User: The target is a zinc finger DksA/TraR C4-type domain-containing protein from Sphingopyxis.

Target sequence: MHNLSEIRAGLVARLDRLAAQVERLESQQRVPLDDDSGEQAIEREDDETIDAQQSAAAAEMKAVRLAIARLDAGHYGLCTACGIPIDAARLEAVPHAAHCIECEREFGGG

Starting antibody Fv, numbered sequentially along each chain: VH: EVQLVESGGGLVQPGGSLRLSCAASGFTVSDDYLHWVRKAPGKGLEWVARIFLEGGSTRYADSVKGRFTISADTSKNTAYLQMNSLRAEDTAVYYCSRDPITRFIGLDYWGQGTLVTVSS VL: DIQMTQSPSSLSASVGDRVTITCRASQDIFDDLAWYQEKPGKAPKLLIYSDTTLESGVPSRFSGSRSGTDFTLTISSLQPEDFATYYCQQGLITPFTFGQGTKVEIK

The two are predicted to dock like this:
């Protein structure tokens, strides 16, 4: 079992990696479009993909910050919907998980 | 109770250096983000730098990058802003502020500010 | 850099008025937006974070809202202590830019 200090350090490291990812994706969006119509089409498709990746990263950052808040409040590892402890294997794979498997299935990937 | 107290401001010539201190109480400087923000005469707020000691990261505004260094000393619960190669445009009141890592940006506690004047 | 454009730069209002201040981000910043109040000779005070969440101890007459990249601070019934300069700030990408400020003055 990881202690709370190690879990917190891991969440913070994840937050830093996500923040760096958002900054890299933003710099890719600032590339001016070329006059070549073919290159412009490719760059526009990349922009839509980059927007989706930034949105996903921002959502994960929010989840990681909320997990740190739960840890600091003494509630880490408890399902926020039902209060039952989240399975240890799930927390190992997804340290910022907010729901047990049962509640996660009920909320549909929410 | 969270408190932040800035010190170290003063009058300095262009090209000179100053070190600002931000003494914290009511929280540990390594646990959250700590920012420096400045307000120049007749201008608005400008973000300067951020440190997160636990995460080992520092960030700077482009206008100060390479000249200013943000740091912290956990034994004194104090953050610092080392300002080198000072310019007239660096004249401002400098604030330190806390930003909890458990939420998106929100500088919830501010010091009273310390004045830095860069003049011949 | 992300530009944060506030409007208006200043406004005059009377006690009891509804006041609205707008901040537009130059790109999507999601809900990584804070609002601050600044009075002469005093440090800024956090009012709202995460675009709509009221900081503890801030009166309920303050509220925040968002439409895309447009963020709004509303004071539902202006009080004498609300005459100040207001700033927005984004926290998504360094530099963590502020808007240029909106001064709310007594009419």
């Amino acid at each position: 079992m990881h202690n709370l200090s190690e879990i917190r350090a891991g969440l913070v490291a994840r937050l830093d990696r996500l923040a760096a990812q958002v900054e890299r994706l933003e710099s890719q969006q600032r590339v001016p479009l070329d006059d070549d119509s073919g290159e412009q089409a490719i760059e526009r498709e990349d922009d839509e993909t980059i927007d989706a990746q930034q949105s996903a990263a921002a959502a994960e950052m929010k989840a990681v910050r909320l997990a740190i808040a739960r840890l600091d409040a003494g509630h880490y590892g408890l399902c926020t919907a039902c209060g039952i402890p989240i399975d240890a294997a799930r927390l190992e794979a997804v340290p910022h998980a907010a729901h047990c498997i049962e509640c996660e299935r009920e909320f549909g990937g929410g | 109770e969270v408190q932040l107290v800035e010190s170290g401001g003063g009058l300095v010539q262009p090209g000179g250096s100053l070190r600002l201190s931000c003494a914290a109480s009511g929280f540990t400087v390594s646990d959250d983000y700590l920012h420096w923000v400045r307000k120049a005469p007749g201008k608005g707020l400008e973000w300067v730098a951020r440190i997160f000691l636990e995460g080992g990261s520092t960030r700077y505004a482009d206008s100060v990058k390479g000249r200013f260094t943000i740091s912290a000393d956990t034994s004194k619960n104090t953050a610092y802003l080392q300002m080198n190669s000072l310019r007239a445009e660096d004249t401002a009141v400098y604030y330190c502020s806390r930003d909890p890592i458990t939420r998106f940006i929100g500088l919830d506690y501010w010091g009273q500010g310390t004045l830095v004047t860069v003049s011949s | 850099d992300i530009q944060m454009t506030q409007s208006p730069s200043s406004l005059s209002a009377s006690v009891g008025d509804r006041v609205t201040i707008t901040c537009r981000a130059s790109q999507d910043i999601f809900d990584d937006l804070a609002w601050y109040q600044e009075k002469p000779g005093k440090a800024p005070k956090l009012l709202i974070y995460s675009d709509t969440t009221l900081e503890s101890g801030v009166p309920s007459r303050f509220s925040g809202s968002r439409s895309g990249t447009d963020f709004t601070l509303t004071i539902s019934s202006l009080q004498p202590e609300d005459f100040a300069t207001y700033y927005c700030q984004q926290g998504l990408i360094t530099p963590f830019t502020f808007g240029q400020g909106t001064k709310v003055e007594i009419k």

All structures and binding effects here are computed predictions, not measurements.

Trial 1 combines heavy G55D, heavy R103S and light T94D. What happens?

Reply: In the starting design, heavy G55 grazes target V12 and D16, heavy R103 forms a backbone hydrogen bond with target R65, and light T94 brushes target E23. Predicted affinity is far lower, so the starting design remains the current lead. The variant has no reliable pose from which to read contacts. Both new aspartates would sit near acidic target residues, so repulsion is plausible, though the loss of heavy R103 could also matter.

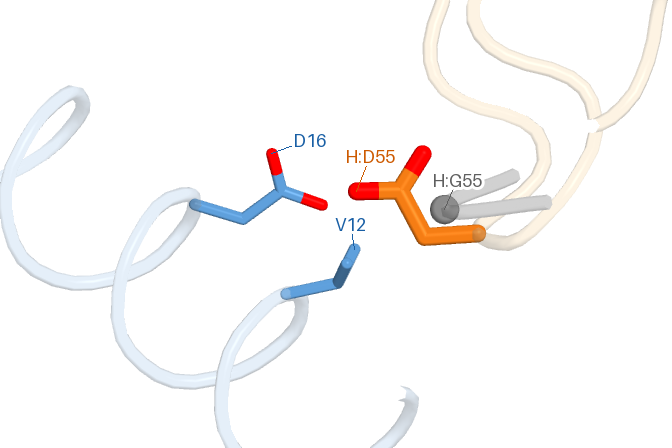
Heavy G55D near target V12 and D16, overlaid on the earlier pose, with the old side chain gray, the new one orange and target residues blue. Only one of the repeated predictions is pictured each time, with dashes for its possible hydrogen bonds; the text follows the consensus of the predictions, so the two can differ.

User: What about trial 2, with heavy Y33L, I101P and T102I?

Reply: Heavy Y33 lightly touches target L15 and R65. In CDR-H3, I101 makes a backbone hydrogen bond to target R65 and rests on I68, while T102 lies against target I68 and A69. The variant ranks far worse and is dropped. Its placement is uncertain. Changing neighboring residues may reshape the loop, but no single replacement can be blamed.

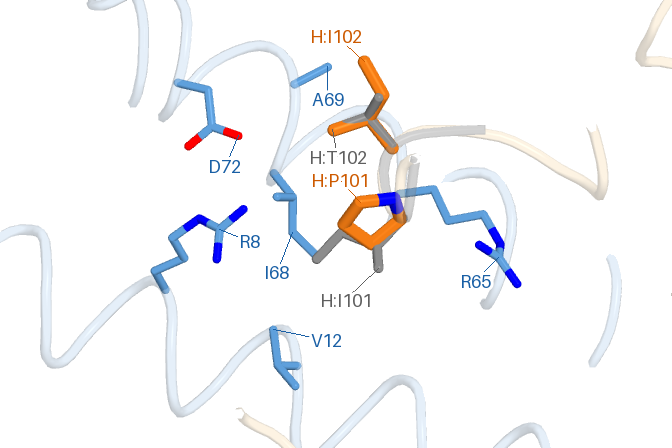
Heavy T102I and I101P, overlaid on the earlier pose, near target R65, I68 and A69.

User: Trial 3 tries heavy P100D with light Q27Y and F30R. How does it fare?

Reply: Heavy P100 just reaches target R65, light Q27 lies against target E26, and light F30 covers target Q54, S55 and A58. The combination is computed to be strongly unfavorable, and the current lead stays. No dependable pose emerges. Arginine may be a poor substitute for a flat ring on that uncharged patch, and removing proline may loosen CDR-H3, but the effects cannot be separated.

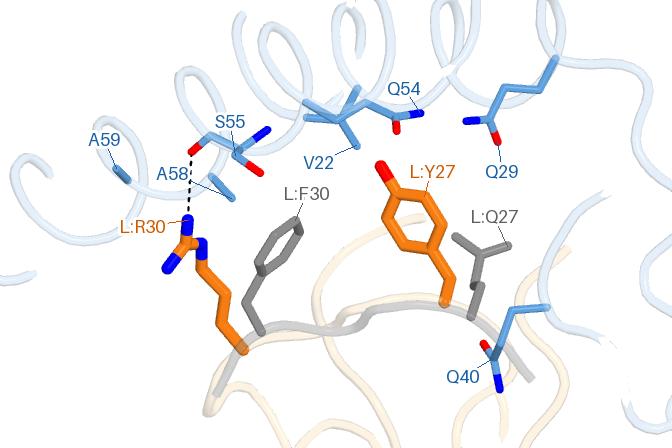
Light F30R and Q27Y with target residues including Q29, Q54, S55 and A58.

User: And heavy G55V, heavy I105P and light L92F in trial 4?

Reply: Heavy G55 only skims target V12 and D16, heavy I105 has no consistent contact, and light L92 sits against target V22. This design ranks far better and becomes the current lead, carrying all three replacements forward.

Heavy V55 now packs against target D16 and heavy P105 against R65, while light F92 keeps the contact with V22. Heavy E54 also gains contact with target V12, and heavy P100 a backbone hydrogen bond to R65. The valine and phenylalanine may fill space better, and proline may steady CDR-H3, but the credit belongs to the set.

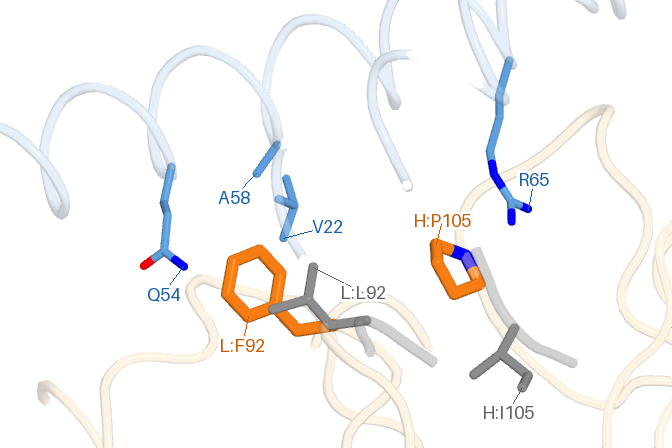
Light L92F and heavy I105P with target V22, Q54, A58 and R65.

User: Trial 5 makes heavy S57G, light F92L and light I93N. What is the result?

Reply: Heavy S57 is at the edge of target D16. Light F92 and I93 both lean on target V22, with I93 also reaching E26. Predicted affinity falls far below that of the current lead, so none is kept. The model cannot place this variant with confidence. A smaller residue at light 92 and a polar one at 93 plausibly weaken the hydrophobic cover over target V22, although the glycine may contribute too.

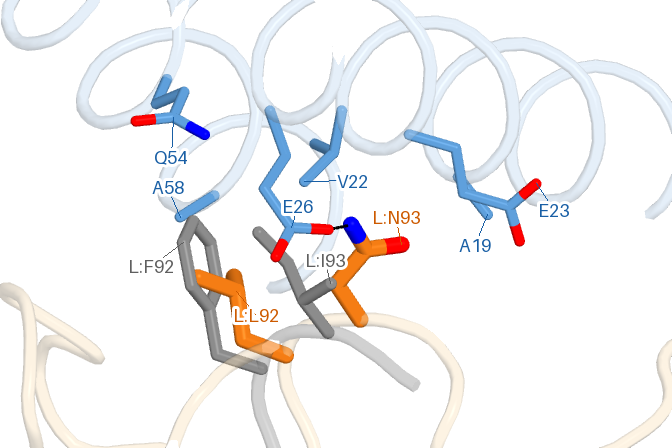
Light I93N and F92L near target V22, E23 and E26.

User: How do heavy R103F, light Q27L and light F30L do in trial 6?

Reply: In the current lead, heavy R103 has its backbone hydrogen bond to target R65, light Q27 grazes target E26, and light F30 spans target Q54, S55 and A58. The variant ranks far worse and is set aside.

Heavy F103 makes no lasting contact, light L27 packs against target E26, and light L30 retains only A58. Heavy R50 gains a salt bridge to target D16, and light F92 reaches A58 and M61. However, heavy E54, V55 and P100 lose their contacts with target V12, D16 and R65, respectively. Such scattered changes suggest that the binder shifts into a poorer fit.

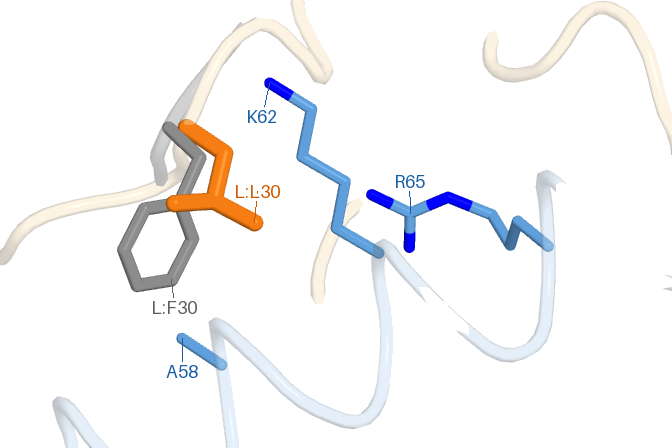
Light F30L with target A58, K62 and R65, the old binder overlaid on the new pose.

User: Trial 7 is light F30L alone. What does it show?

Reply: The only group changed is the ring lying across target Q54, S55 and A58. The replacement is computed to be highly unfavorable, leaving the current lead in place. No trustworthy pose is found. Leucine is also hydrophobic, so the broad, flat shape of phenylalanine probably matters on this helix surface. Losing that ring could also account for much of the decline in trials 3 and 6.

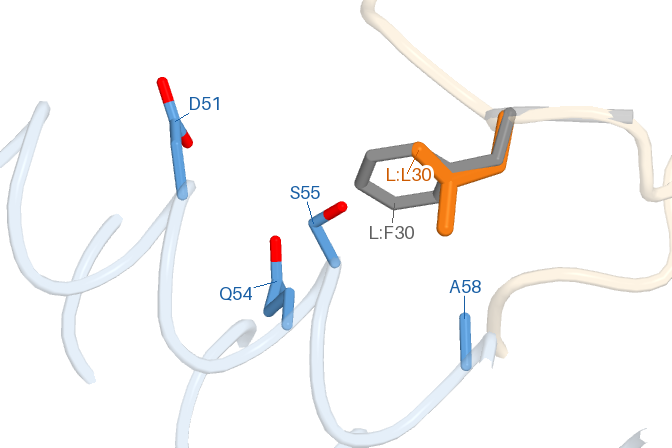
Light F30L, overlaid on the earlier pose, beside target D51, Q54, S55 and A58.

User: What does heavy E54P do in trial 8?

Reply: Heavy E54, in CDR-H2, forms a salt bridge with target R8 and touches V12. Predicted affinity is about the same, and the current lead keeps E54. Proline preserves the V12 contact but cannot pair with R8. The salt bridge from heavy R59 to target E23 also disappears, as do the backbone hydrogen bonds from heavy P100 and R103 to R65. The contacts do not explain why so little changes, but the pairing with R8 appears dispensable.

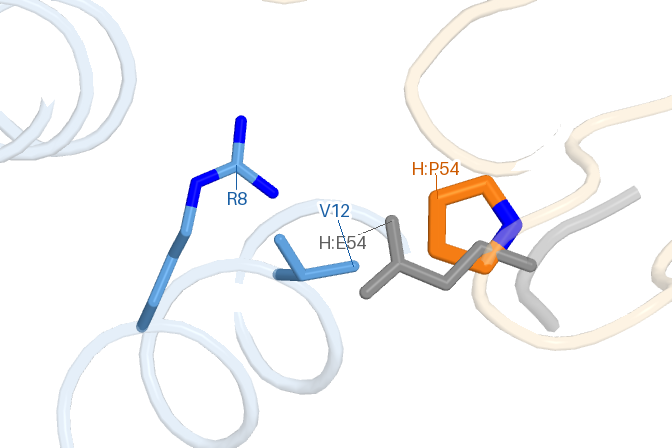
Heavy E54P beside target R8 and V12.

User: And heavy Y33H in trial 9?

Reply: Heavy Y33, in CDR-H1, makes only glancing contact with target L15 and R65. The variant ranks about level with the current lead and is not adopted. Histidine has no persistent target contact. Light D32 gains a salt bridge to target R65, while heavy R59 loses E23, heavy P100 loses its bond to R65, and heavy I101 loses L15. These shifts may offset each other, and the tyrosine itself seems to add little.

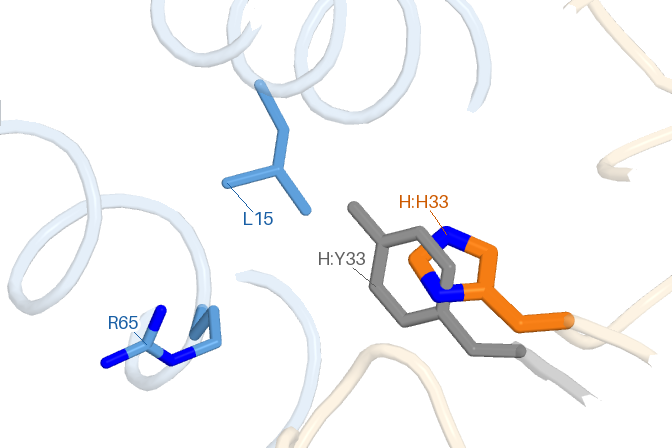
Heavy Y33H near target L15 and R65.

User: Trial 10 tests light Q27Y by itself. How does it compare?

Reply: Light Q27, in CDR-L1, does little more than brush target E26. Predicted affinity is higher, and this variant becomes the current lead. The tyrosine packs against target E26 and Q29 and hydrogen bonds to Q29 and Q54, while light I93 gains contact with E23. A long ring with a polar tip likely suits this spot because it supplies both surface and a partner for the glutamines. The same replacement was in trial 3, where its companions probably hid any benefit.

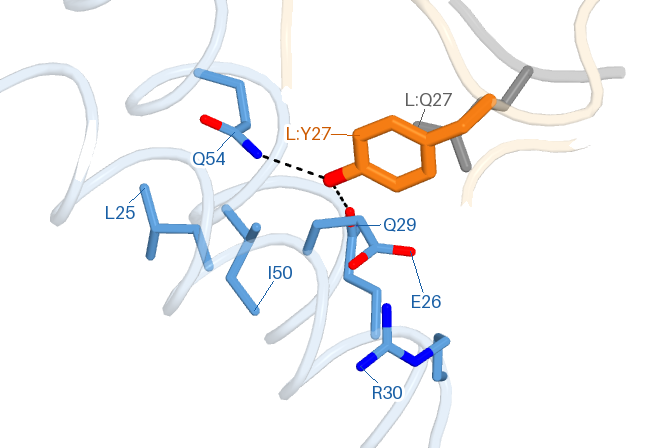
Light Q27Y with target residues including E26, Q29 and Q54.

User: What comes of heavy R59L in trial 11?

Reply: Heavy R59, in CDR-H2, forms a salt bridge with target E23. The replacement is computed to be unfavorable, so arginine stays. Leucine finds no stable contact. Light T94 gains a backbone hydrogen bond to target E23, but heavy V55 loses V12 and heavy S57 loses its hydrogen bond to D16. A long, positive side chain probably helps hold this loop against the acidic stretch of helix, though trials 8 and 9 lost the bridge itself without a clear cost.

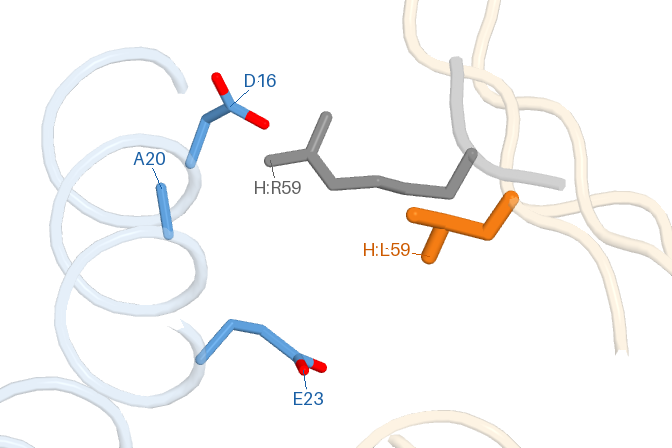
Heavy R59L near target D16, A20 and E23.

User: Trial 12 pairs heavy F52Y with heavy E54D. What is the effect?

Reply: Both original residues touch target V12, and heavy E54 also pairs with target R8. Predicted affinity is essentially unchanged, and the current lead stands. Heavy Y52 keeps V12 and adds a hydrogen bond to R8, whereas the shorter D54 has no regular contact. The new hydroxyl may make up for the lost salt bridge, or, as trial 8 suggests, R8 may simply matter little.

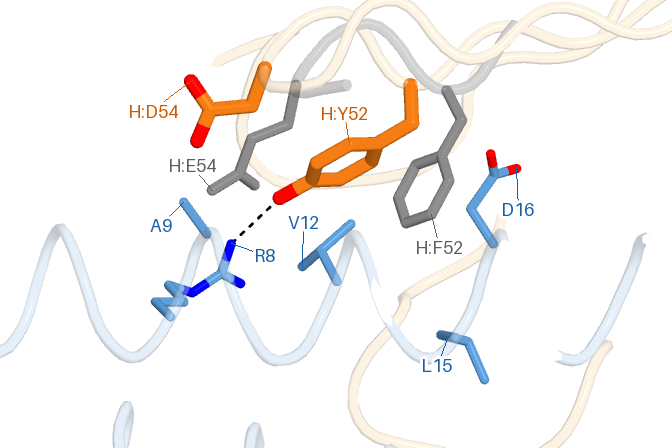
Heavy F52Y and E54D with target residues including R8 and V12.

User: What about heavy I101P alone in trial 13?

Reply: In the current lead, heavy I101 rests on target I68. The replacement is computed to be roughly neutral and is not carried forward. Proline holds on to I68 and also reaches target V12. Heavy E54 gains contact with target A9, and heavy R59 a salt bridge to D16. A compact nonpolar residue seems sufficient here. That points toward the other replacements in trial 2, although that trial began from a different design.

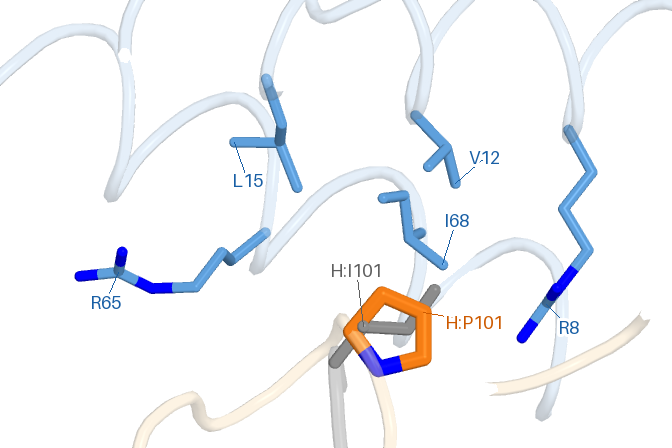
Heavy I101P with target residues including V12, R65 and I68.

User: Trial 14 combines heavy D99E and light G91T. How does it rank?

Reply: Heavy D99 forms a salt bridge with target R65, and light G91 has no sustained contact. The pair ranks better, and both replacements enter the current lead. Heavy E99 keeps the bridge, and light T91 still makes no steady contact. Elsewhere, light Y27 now packs against target Q54, and light D32 gains a salt bridge to K62. The longer glutamate may reach R65 more comfortably, or threonine may support the light chain loops indirectly, but neither is tested alone.

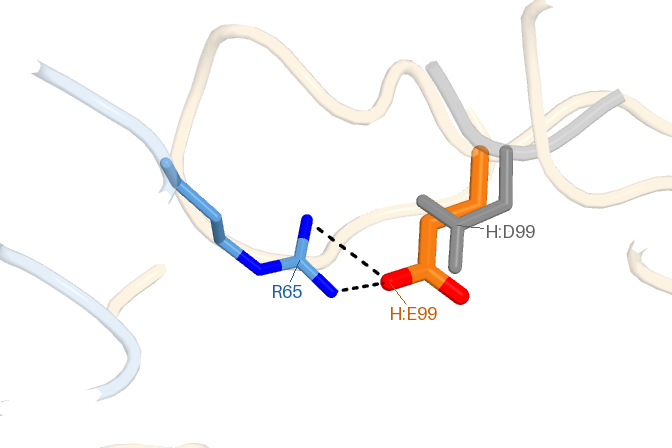
Heavy D99E beside target R65.

User: And heavy R103Y with heavy P105G in trial 15?

Reply: Both original residues engage target R65, heavy R103 through a backbone hydrogen bond and P105 through packing. Predicted affinity is much lower, so the current lead is retained. Y103 has no consistent contact, and G105 only skims R65. Heavy R50 and R59 gain salt bridges to target D16, and heavy E54 trades V12 for A9. Heavy V55 loses D16, and heavy P100 loses its bond to R65. Glycine may make CDR-H3 too flexible, and tyrosine may alter its shape, but their shares are unknown.

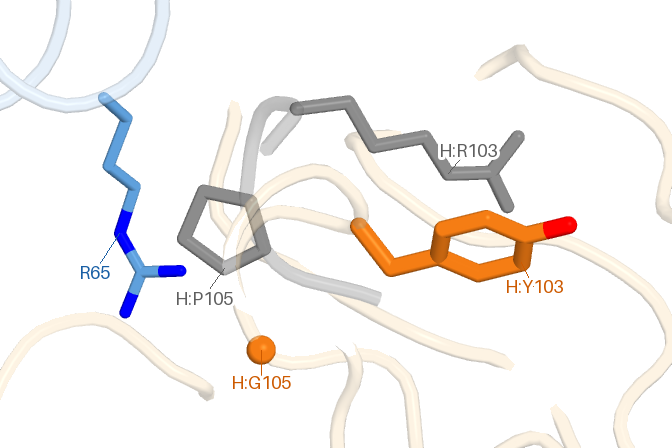
Heavy P105G and R103Y around target R65.

User: Which design is best overall, and what does this target want from a binder?

Reply: The best is the design from trial 14, which ranks far better than the start and has a confidently modeled interface. It carries heavy G55V, D99E and I105P, and light Q27Y, G91T and L92F.

Final sequence: VH: EVQLVESGGGLVQPGGSLRLSCAASGFTVSDDYLHWVRKAPGKGLEWVARIFLEVGSTRYADSVKGRFTISADTSKNTAYLQMNSLRAEDTAVYYCSREPITRFPGLDYWGQGTLVTVSS VL: DIQMTQSPSSLSASVGDRVTITCRASYDIFDDLAWYQEKPGKAPKLLIYSDTTLESGVPSRFSGSRSGTDFTLTISSLQPEDFATYYCQQTFITPFTFGQGTKVEIK

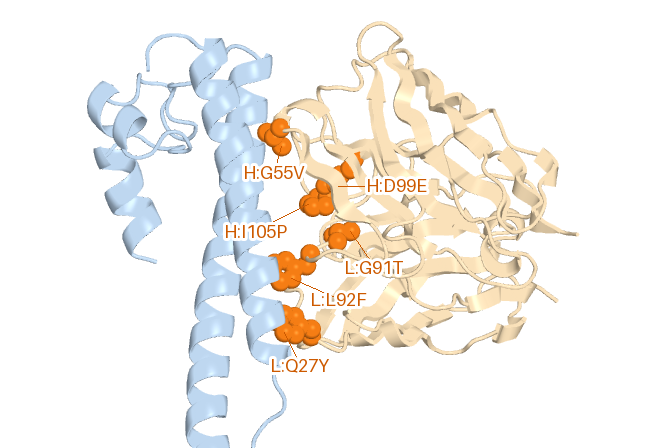
The whole final complex, with the target pale blue, the binder pale orange and side chains that differ from the start as orange spheres.

The predictions favor a binder that fits closely across the target's helices. On the light chain, the clearest preferences are phenylalanine at 30, over target Q54, S55 and A58, and tyrosine at 27, bonding with target Q29 and Q54. Hydrophobic light F92 and I93 cover target V22, and acidic light D31 and D32 meet target K62.

On the heavy chain, the favored CDR-H3 surrounds target R65 with acidic E99, backbone bonds from P100 and R103, and packing from P105, while I101 and T102 cover I68. In CDR-H2, the predictions favor arginine at 59 near target E23, with F52 and V55 against V12. Heavy 33, 54 and 101 tolerate the single replacements tried.

The predictions argue most directly against leucine at light 30 or heavy 59. Replacing heavy R103, adding acids near target D16 and E23, thinning the cover over V22 and putting glycine at heavy 105 also look risky, although that evidence comes only from combined replacements.